Researcher: The target is a SET domain-containing protein-lysine N-methyltransferase from Bacteroidota: MVILPFLEIAQSPIHGRGVFATEDIEEGTLIEFSPLIILPSSERGILQSSKLYDYYFEWSESQIAVGLGYLSIYNHASPANCYWERLEDKQAMRVISQSFISMGEELTIDYMTGDKALEKLWFDAKKK

The starting nanobody, numbered sequentially along its chain, is: QVQLVESGGGLVQAGGSLRLSCVVSGSISRFNVMGWYRQAPGKQRELVAAIDTYGDTAYVDSVKGRFTISKDNAKKTVYLQMNSLKPEDTADYFCNLLRLGFGNGHVWGQGTQVTVSS

The two are predicted to dock like this:
Amino acid sequence: MVILPFLEIAQSPIHGRGVFATEDIEEGTLIEFSPLIILPSSERGILQSSKLYDYYFEWSESQIAVGLGYLSIYNHASPANCYWERLEDKQAMRVISQSFISMGEELTIDYMTGDKALEKLWFDAKKK
Amino acid sequence: QVQLVESGGGLVQAGGSLRLSCVVSGSISRFNVMGWYRQAPGKQRELVAAIDTYGDTAYVDSVKGRFTISKDNAKKTVYLQMNSLKPEDTADYFCNLLRLGFGNGHVWGQGTQVTVSS
């Protein structure tokens, strides 16, 4: 489990705090590879009534998760300069850059990725 | 936990207007999509209109120019203004809240019936 040493958490113009580059980051760079704490989905109501509502992940049919490292701190943007991958066998996630990121830029993820109905609706609505 | 309650449905003549409301009780995530879906008898539930955290909206073609989705963050309420109603708009209308993020989760209301008579 690793986190790129060129990151800092700072105030974000998008929302609250965000993750920022402290050096230039090339496209295709592993930003972090971090574990999650897996919880049964029966505990969802507890998380939803707390500040963790903004930070927990739906993990499987019967499980939710709390990400460690910076996994839950990246803000949403469309387009985004990073993306994430689940590694369910390892109870972990990776964050990977999908474009060049200049020093001082915020690292973002497109939170709509993976919902086919929403992706299609927004694509159709924003384009012809 | 999080609950959605729709109101504003009813019977209306073709060409008329209705305004649907959906009140959210509980927490709303910082990055979300709220929307209206509808289901006519014998048909699948379909997305009608959506609005995101930033206030950006999207509509299916069949309602563009006639329906307007909006929200009031202070009241935790989303609205669907339906103008120039047609008999084809007759359906149960469902409010939906989607928490954006890894693994996306939908919350549904119980629905409100809209009937448009010719």

Modeller: All structures and binding verdicts here come from computation, with no experiment behind them.

Researcher: What does R30K+L98T do to the starting design?

Modeller: It is predicted to impair binding, so the start remains the incumbent. In CDR1, R30 lies against target H15, D54 and Y55, while L98 in CDR3 grazes target D115 and L118. Lysine keeps the charge but lacks arginine's flat, hydrogen-bonding guanidinium group. That may matter, but the candidate has no reliable modelled position, and neither substitution is isolated.

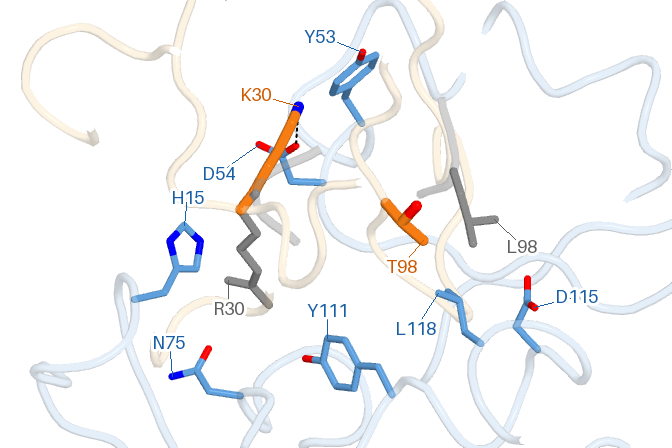
R30K+L98T near target H15, D54, D115 and L118, with old side chains gray, new ones orange and target residues blue. Each close-up shows one of several predicted models, with close polar atoms joined by dashes; the text counts only contacts that most of the models share.

Researcher: And Y54D+L98V+F102L?

Modeller: This candidate comes out behind in the prediction and is dropped. Binder Y54 and L98 make only marginal contact, whereas F102 in CDR3 nestles among target F57, W84 and M93. Losing that ring could cost hydrophobic packing, but the candidate's placement is too uncertain to tell.

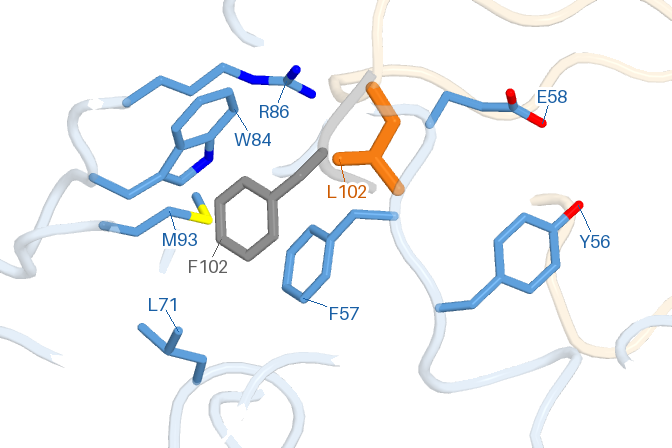
F102L laid onto the earlier design's pose, beside target F57, W84 and M93.

Researcher: What about G105W?

Modeller: It is predicted to improve binding and becomes the incumbent. Glycine at this CDR3 position has no lasting contact, but tryptophan reaches target R44. A broad indole ring suits an arginine side chain, so the added packing probably explains the gain.

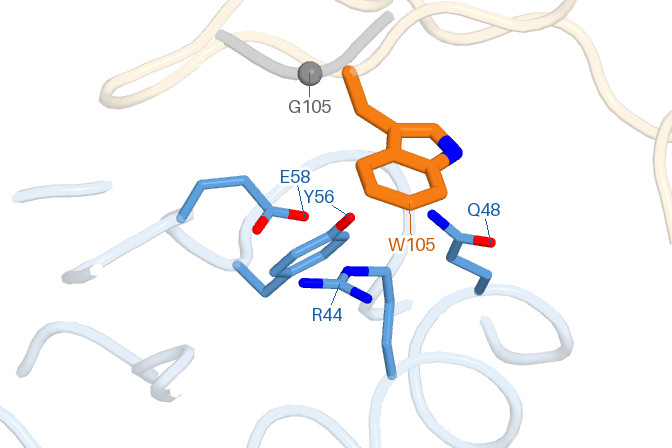
G105W with target R44, Q48, Y56 and E58.

Researcher: How does G101L fare?

Modeller: It comes out about level in the prediction, and the incumbent stays. Binder G101 only brushes target W84 and Y111, while leucine settles against target F57, S72 and Y111. However, binder R30 loses target Y55, and binder F31 loses target I14 and H15. The CDR1 losses may cancel the CDR3 gain.

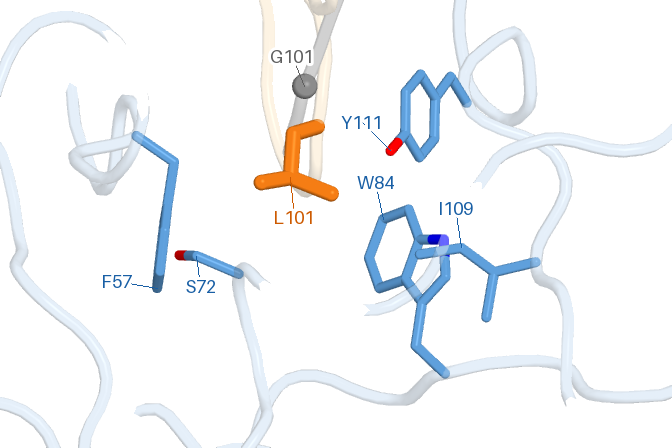
G101L with target F57, S72, W84 and Y111.

Researcher: What happens with I51L+R99I+L100I?

Modeller: The prediction puts it behind, so it is set aside. Binder I51 hardly meets target W122, but binder R99 hydrogen-bonds to the backbone of target Y53 and Y56, and binder L100 rests on target Y111 and M112. Isoleucine's side chain cannot replace those bonds. That is a plausible cause, although the substitutions come together and yield no dependable complex.

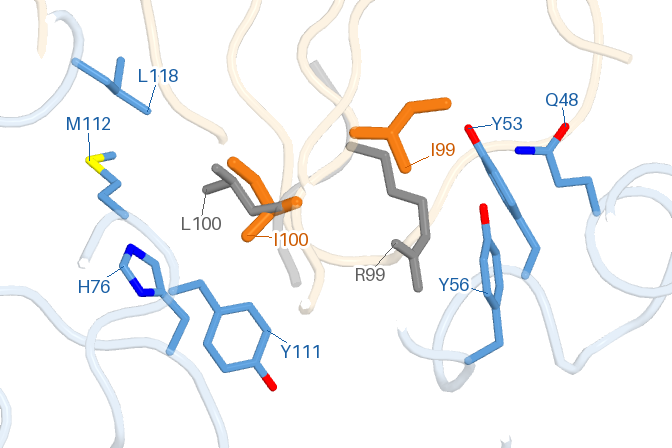
R99I+L100I laid onto the earlier design's pose, near target Y53, Y56, Y111 and M112.

Researcher: And F102Y alone?

Modeller: Predicted binding is essentially unchanged, so phenylalanine stays. Either ring contacts target F57, W59, W84, R86 and M93, and the main-chain hydrogen bond with target E58 persists. The added hydroxyl appears to find no partner in this arrangement.

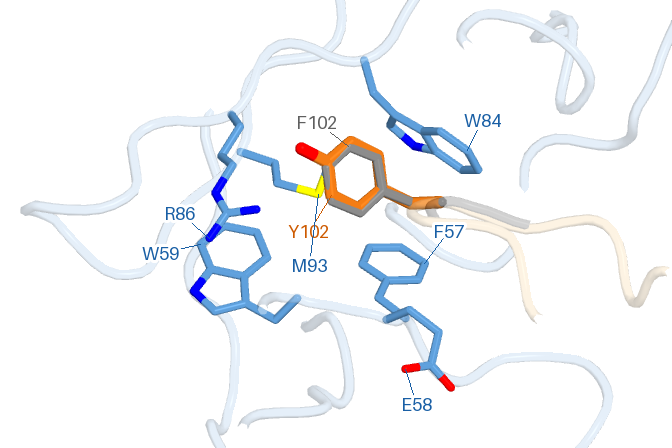
F102Y among target F57, W59, W84, R86 and M93.

Researcher: What does S29A+A50P give?

Modeller: A rough tie in the prediction, and neither is kept. Binder position 29 touches target Y53 with or without its hydroxyl. In CDR2, A50 skims target L121 and W122, whereas proline presses on both and on target L118. The contacts do not explain why that extra packing brings no benefit.

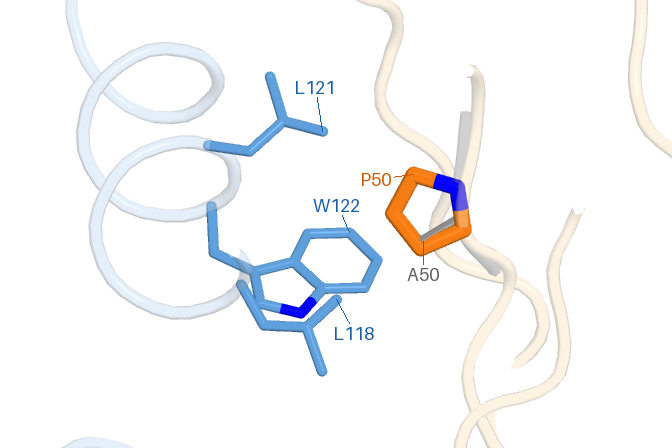
A50P beside target L118, L121 and W122.

Researcher: How about R99S+F102L?

Modeller: The pair is predicted to impair binding and is discarded. Serine is probably too short for arginine's bonds to the backbone of target Y53 and Y56, and leucine offers target F57 and W84 no aromatic face. Without a trustworthy model of the complex, either explanation remains tentative.

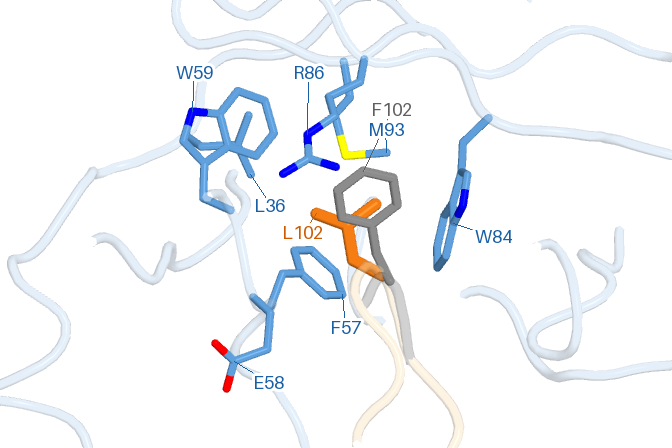
F102L with target F57, W59, W84 and M93.

Researcher: What is the effect of N104S?

Modeller: It comes out ahead in the prediction and is carried forward. Both side chains sit loosely near target E58 and D115, so local contacts explain little. Elsewhere, binder R30 gains a salt bridge with target D54 and a hydrogen bond to target N75, and binder F31 reaches target M112, although some other CDR1 packing goes. The benefit may come from a shift in how the nanobody sits.

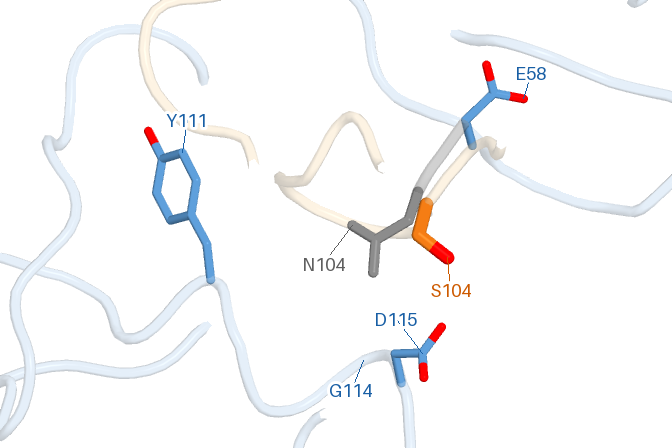
N104S near target E58, G114 and D115.

Researcher: And T57Y+G101L?

Modeller: Together they are predicted to improve binding, giving a new incumbent. Binder position 57 in CDR2 stays at the fringe of target W122, while L101 fills space against target Y55, F57 and Y111 that glycine left open. Binder F102 gains target L71 and trades its backbone bond with target E58 for one to target R86. Leucine looks influential, but it was neutral alone, so its value may depend on binder S104 or Y57.

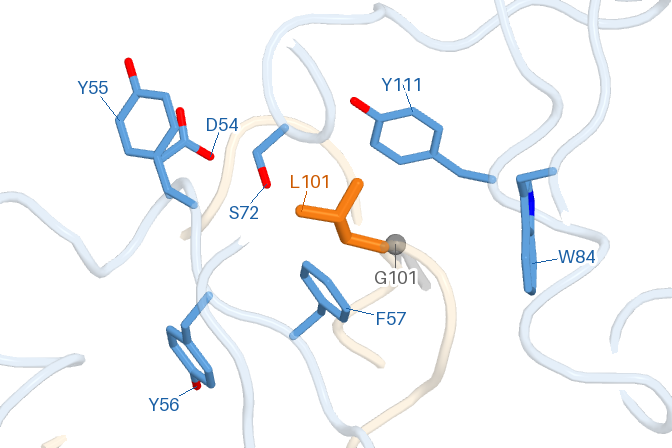
G101L with target Y55, F57, W84 and Y111.

Researcher: Where does Y57T+L98V+F102V land?

Modeller: Ahead in the prediction, and all are kept, returning binder position 57 to a lightly contacting threonine. Binder V98 holds target L118 but gives up target D115. Binder V102 retains target F57, W84 and M93 while losing L71 and I109. Meanwhile, binder D56 and A58 gain target W122 and A125, respectively. No single substitution can take the credit, but a ring at 102 is evidently dispensable in this setting.

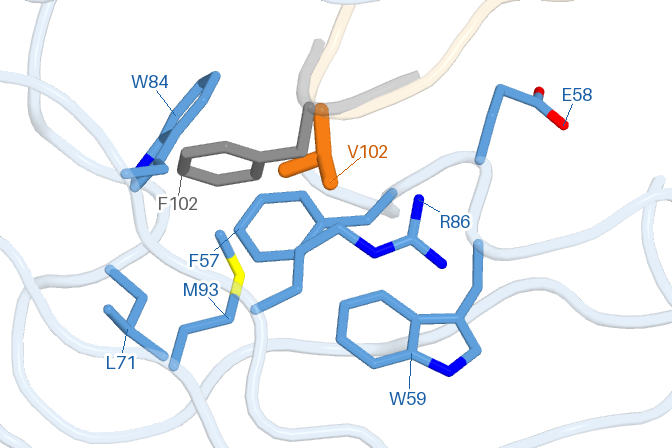
F102V among target F57, W59, W84, R86 and M93.

Researcher: What about A50L+V102Y?

Modeller: This candidate is predicted to improve binding and takes over as incumbent. Binder L50 extends alanine's contact with target W122 to L118, suiting that hydrophobic helical surface. Binder Y102 reaches target L71 and I109, which valine missed, and hydrogen-bonds to the L71 backbone. Its hydroxyl now has a partner, unlike in the earlier F102Y candidate. Either substitution, or both, could be responsible.

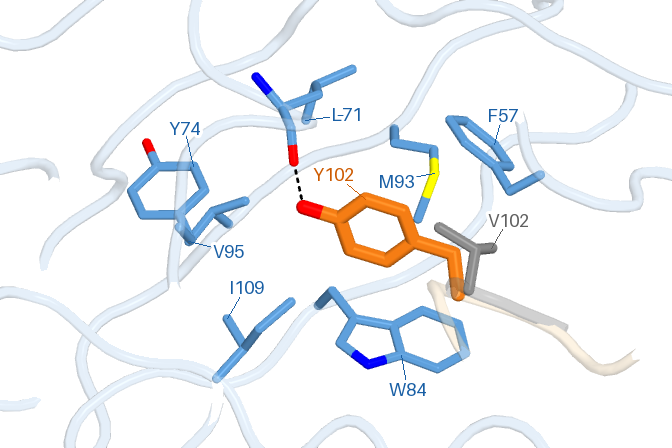
V102Y with target F57, L71, W84, M93 and I109.

Researcher: How does R99L compare?

Modeller: It comes out far behind in the prediction, so arginine stays. Leucine touches target E58 but forfeits the hydrogen bonds to the backbone of target Y53 and Y56, along with the packing against Y56. Binder W105 also loses target Q48. This lone substitution suggests that the site needs a long hydrogen-bond donor, consistent with the isoleucine and serine candidates.

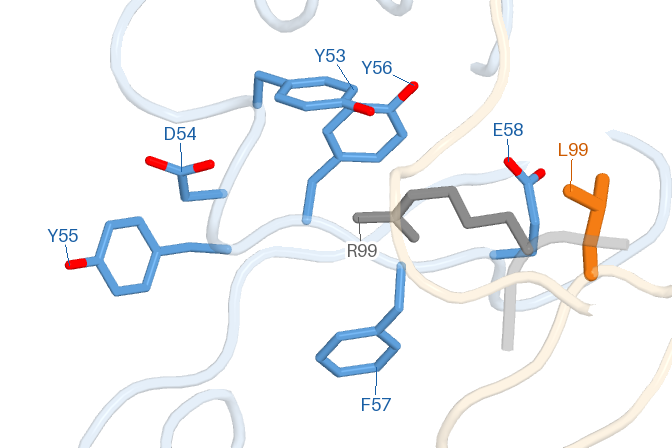
R99L near target Y53, Y56 and E58.

Researcher: And L50I+Y102F?

Modeller: It is predicted to impair binding greatly and is not kept. Binder I50 holds target W122 but loses L118, perhaps because it branches closer to the backbone. Binder F102 keeps the ring's packing but cannot bond to the backbone of target L71. Farther away, binder R30 loses contacts with target D54 and Y111. These conservative changes seem to disturb the wider fit, though their shares cannot be separated.

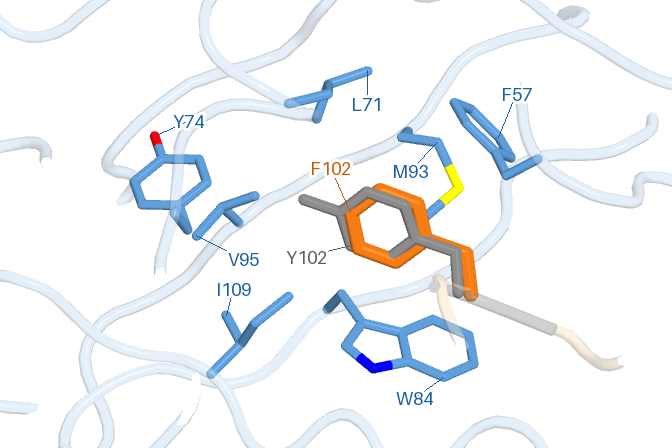
Y102F with target F57, L71, W84, M93 and I109.

Researcher: What does L50I+R99Y+W105R do?

Modeller: The prediction places it far behind, leaving the incumbent in place. Binder I50 again loses target L118, and binder Y99 merely leans on target Y53. Binder R105 takes over the bonds to the backbone of target Y53 and Y56, but abandons tryptophan's packing against target R44 and Q48. Binder R30 also loses target H15. Supplying the arginine from another position apparently cannot offset these losses.

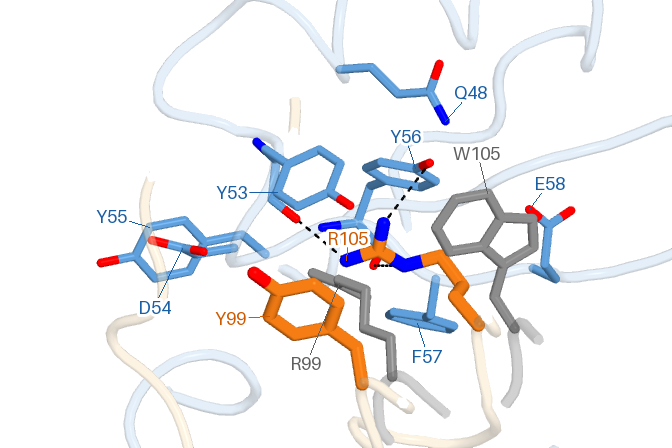
R99Y+W105R near target Q48, Y53, Y56 and E58.

Researcher: What comes of Y59F?

Modeller: Predicted binding stays about the same, and tyrosine is retained. Either ring at this CDR2 position only grazes target A125, so the hydroxyl probably contributes little to the interface.

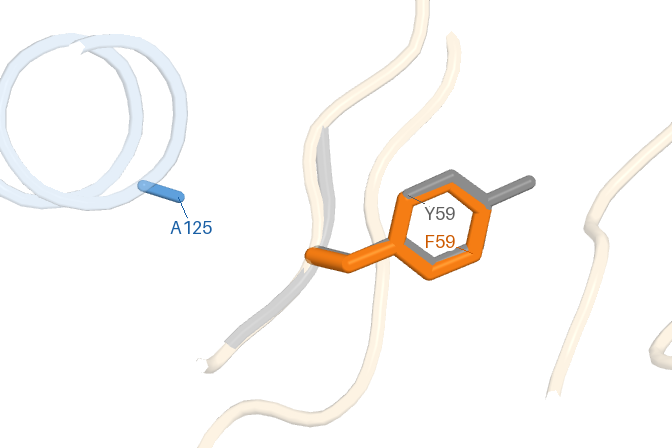
Y59F beside target A125.

Researcher: And Y102K+G103M?

Modeller: It comes out behind in the prediction, and the incumbent stands. Binder M103 gains packing and a main-chain bond with target E58, which glycine scarcely reached. Binder K102 still lies along target F57, W84 and M93, but loses I109 and both the packing and bond to L71. A charge in this largely hydrophobic pocket may cost more than methionine adds.

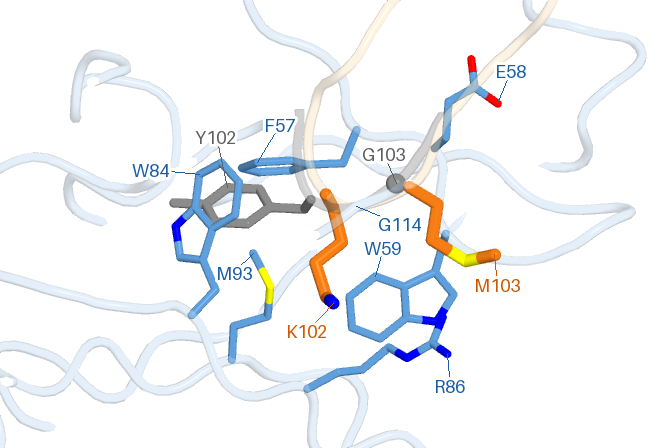
Y102K+G103M with target F57, E58, W84, R86 and M93.

Researcher: Which design is best overall?

Modeller: The incumbent carrying A50L+L98V+G101L+F102Y+N104S+G105W comes out far ahead of the start in the prediction, with a confidently modelled interface. Its sequence is: QVQLVESGGGLVQAGGSLRLSCVVSGSISRFNVMGWYRQAPGKQRELVALIDTYGDTAYVDSVKGRFTISKDNAKKTVYLQMNSLKPEDTADYFCNLVRLLYGSWHVWGQGTQVTVSS

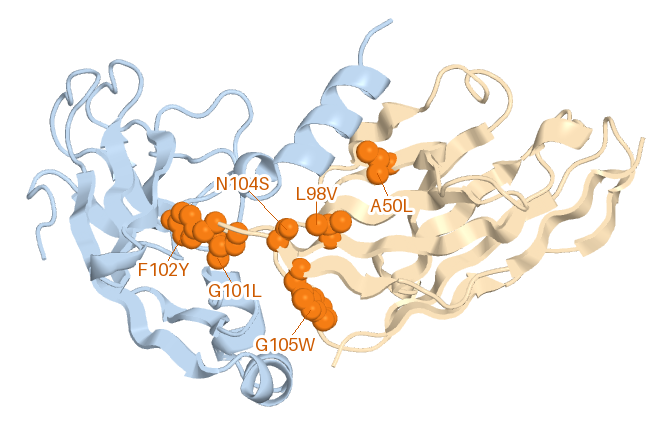
The final complex, with the target pale blue, the binder pale orange and side chains that differ from the start as orange spheres.

Researcher: What does this target want from a binder?

Modeller: The predictions favor a CDR3 that combines polar anchoring with hydrophobic packing. The clearest evidence supports arginine at 99, bonding to the backbone of target Y53 and Y56, tryptophan at 105 against target R44 and Q48, and serine at 104, which ends up bonding to target D115. Leucines at 100 and 101 cover target Y111, though the benefit at 101 appears to depend on context. Position 102 suits an uncharged side chain among target F57, W84 and M93, with tyrosine favored in the arrangement where it bonds to target L71.

Outside CDR3, the best model pairs binder R30 with target D54, sets binder F31 against target H76, Y111 and M112, and covers the target's L118 and W122 patch with nonpolar binder V33, L50 and V98.

The predictions argue most directly against replacing binder R99. Lysine at 30 or 102 and isoleucine at 50 also warrant caution, although each appears only alongside other substitutions.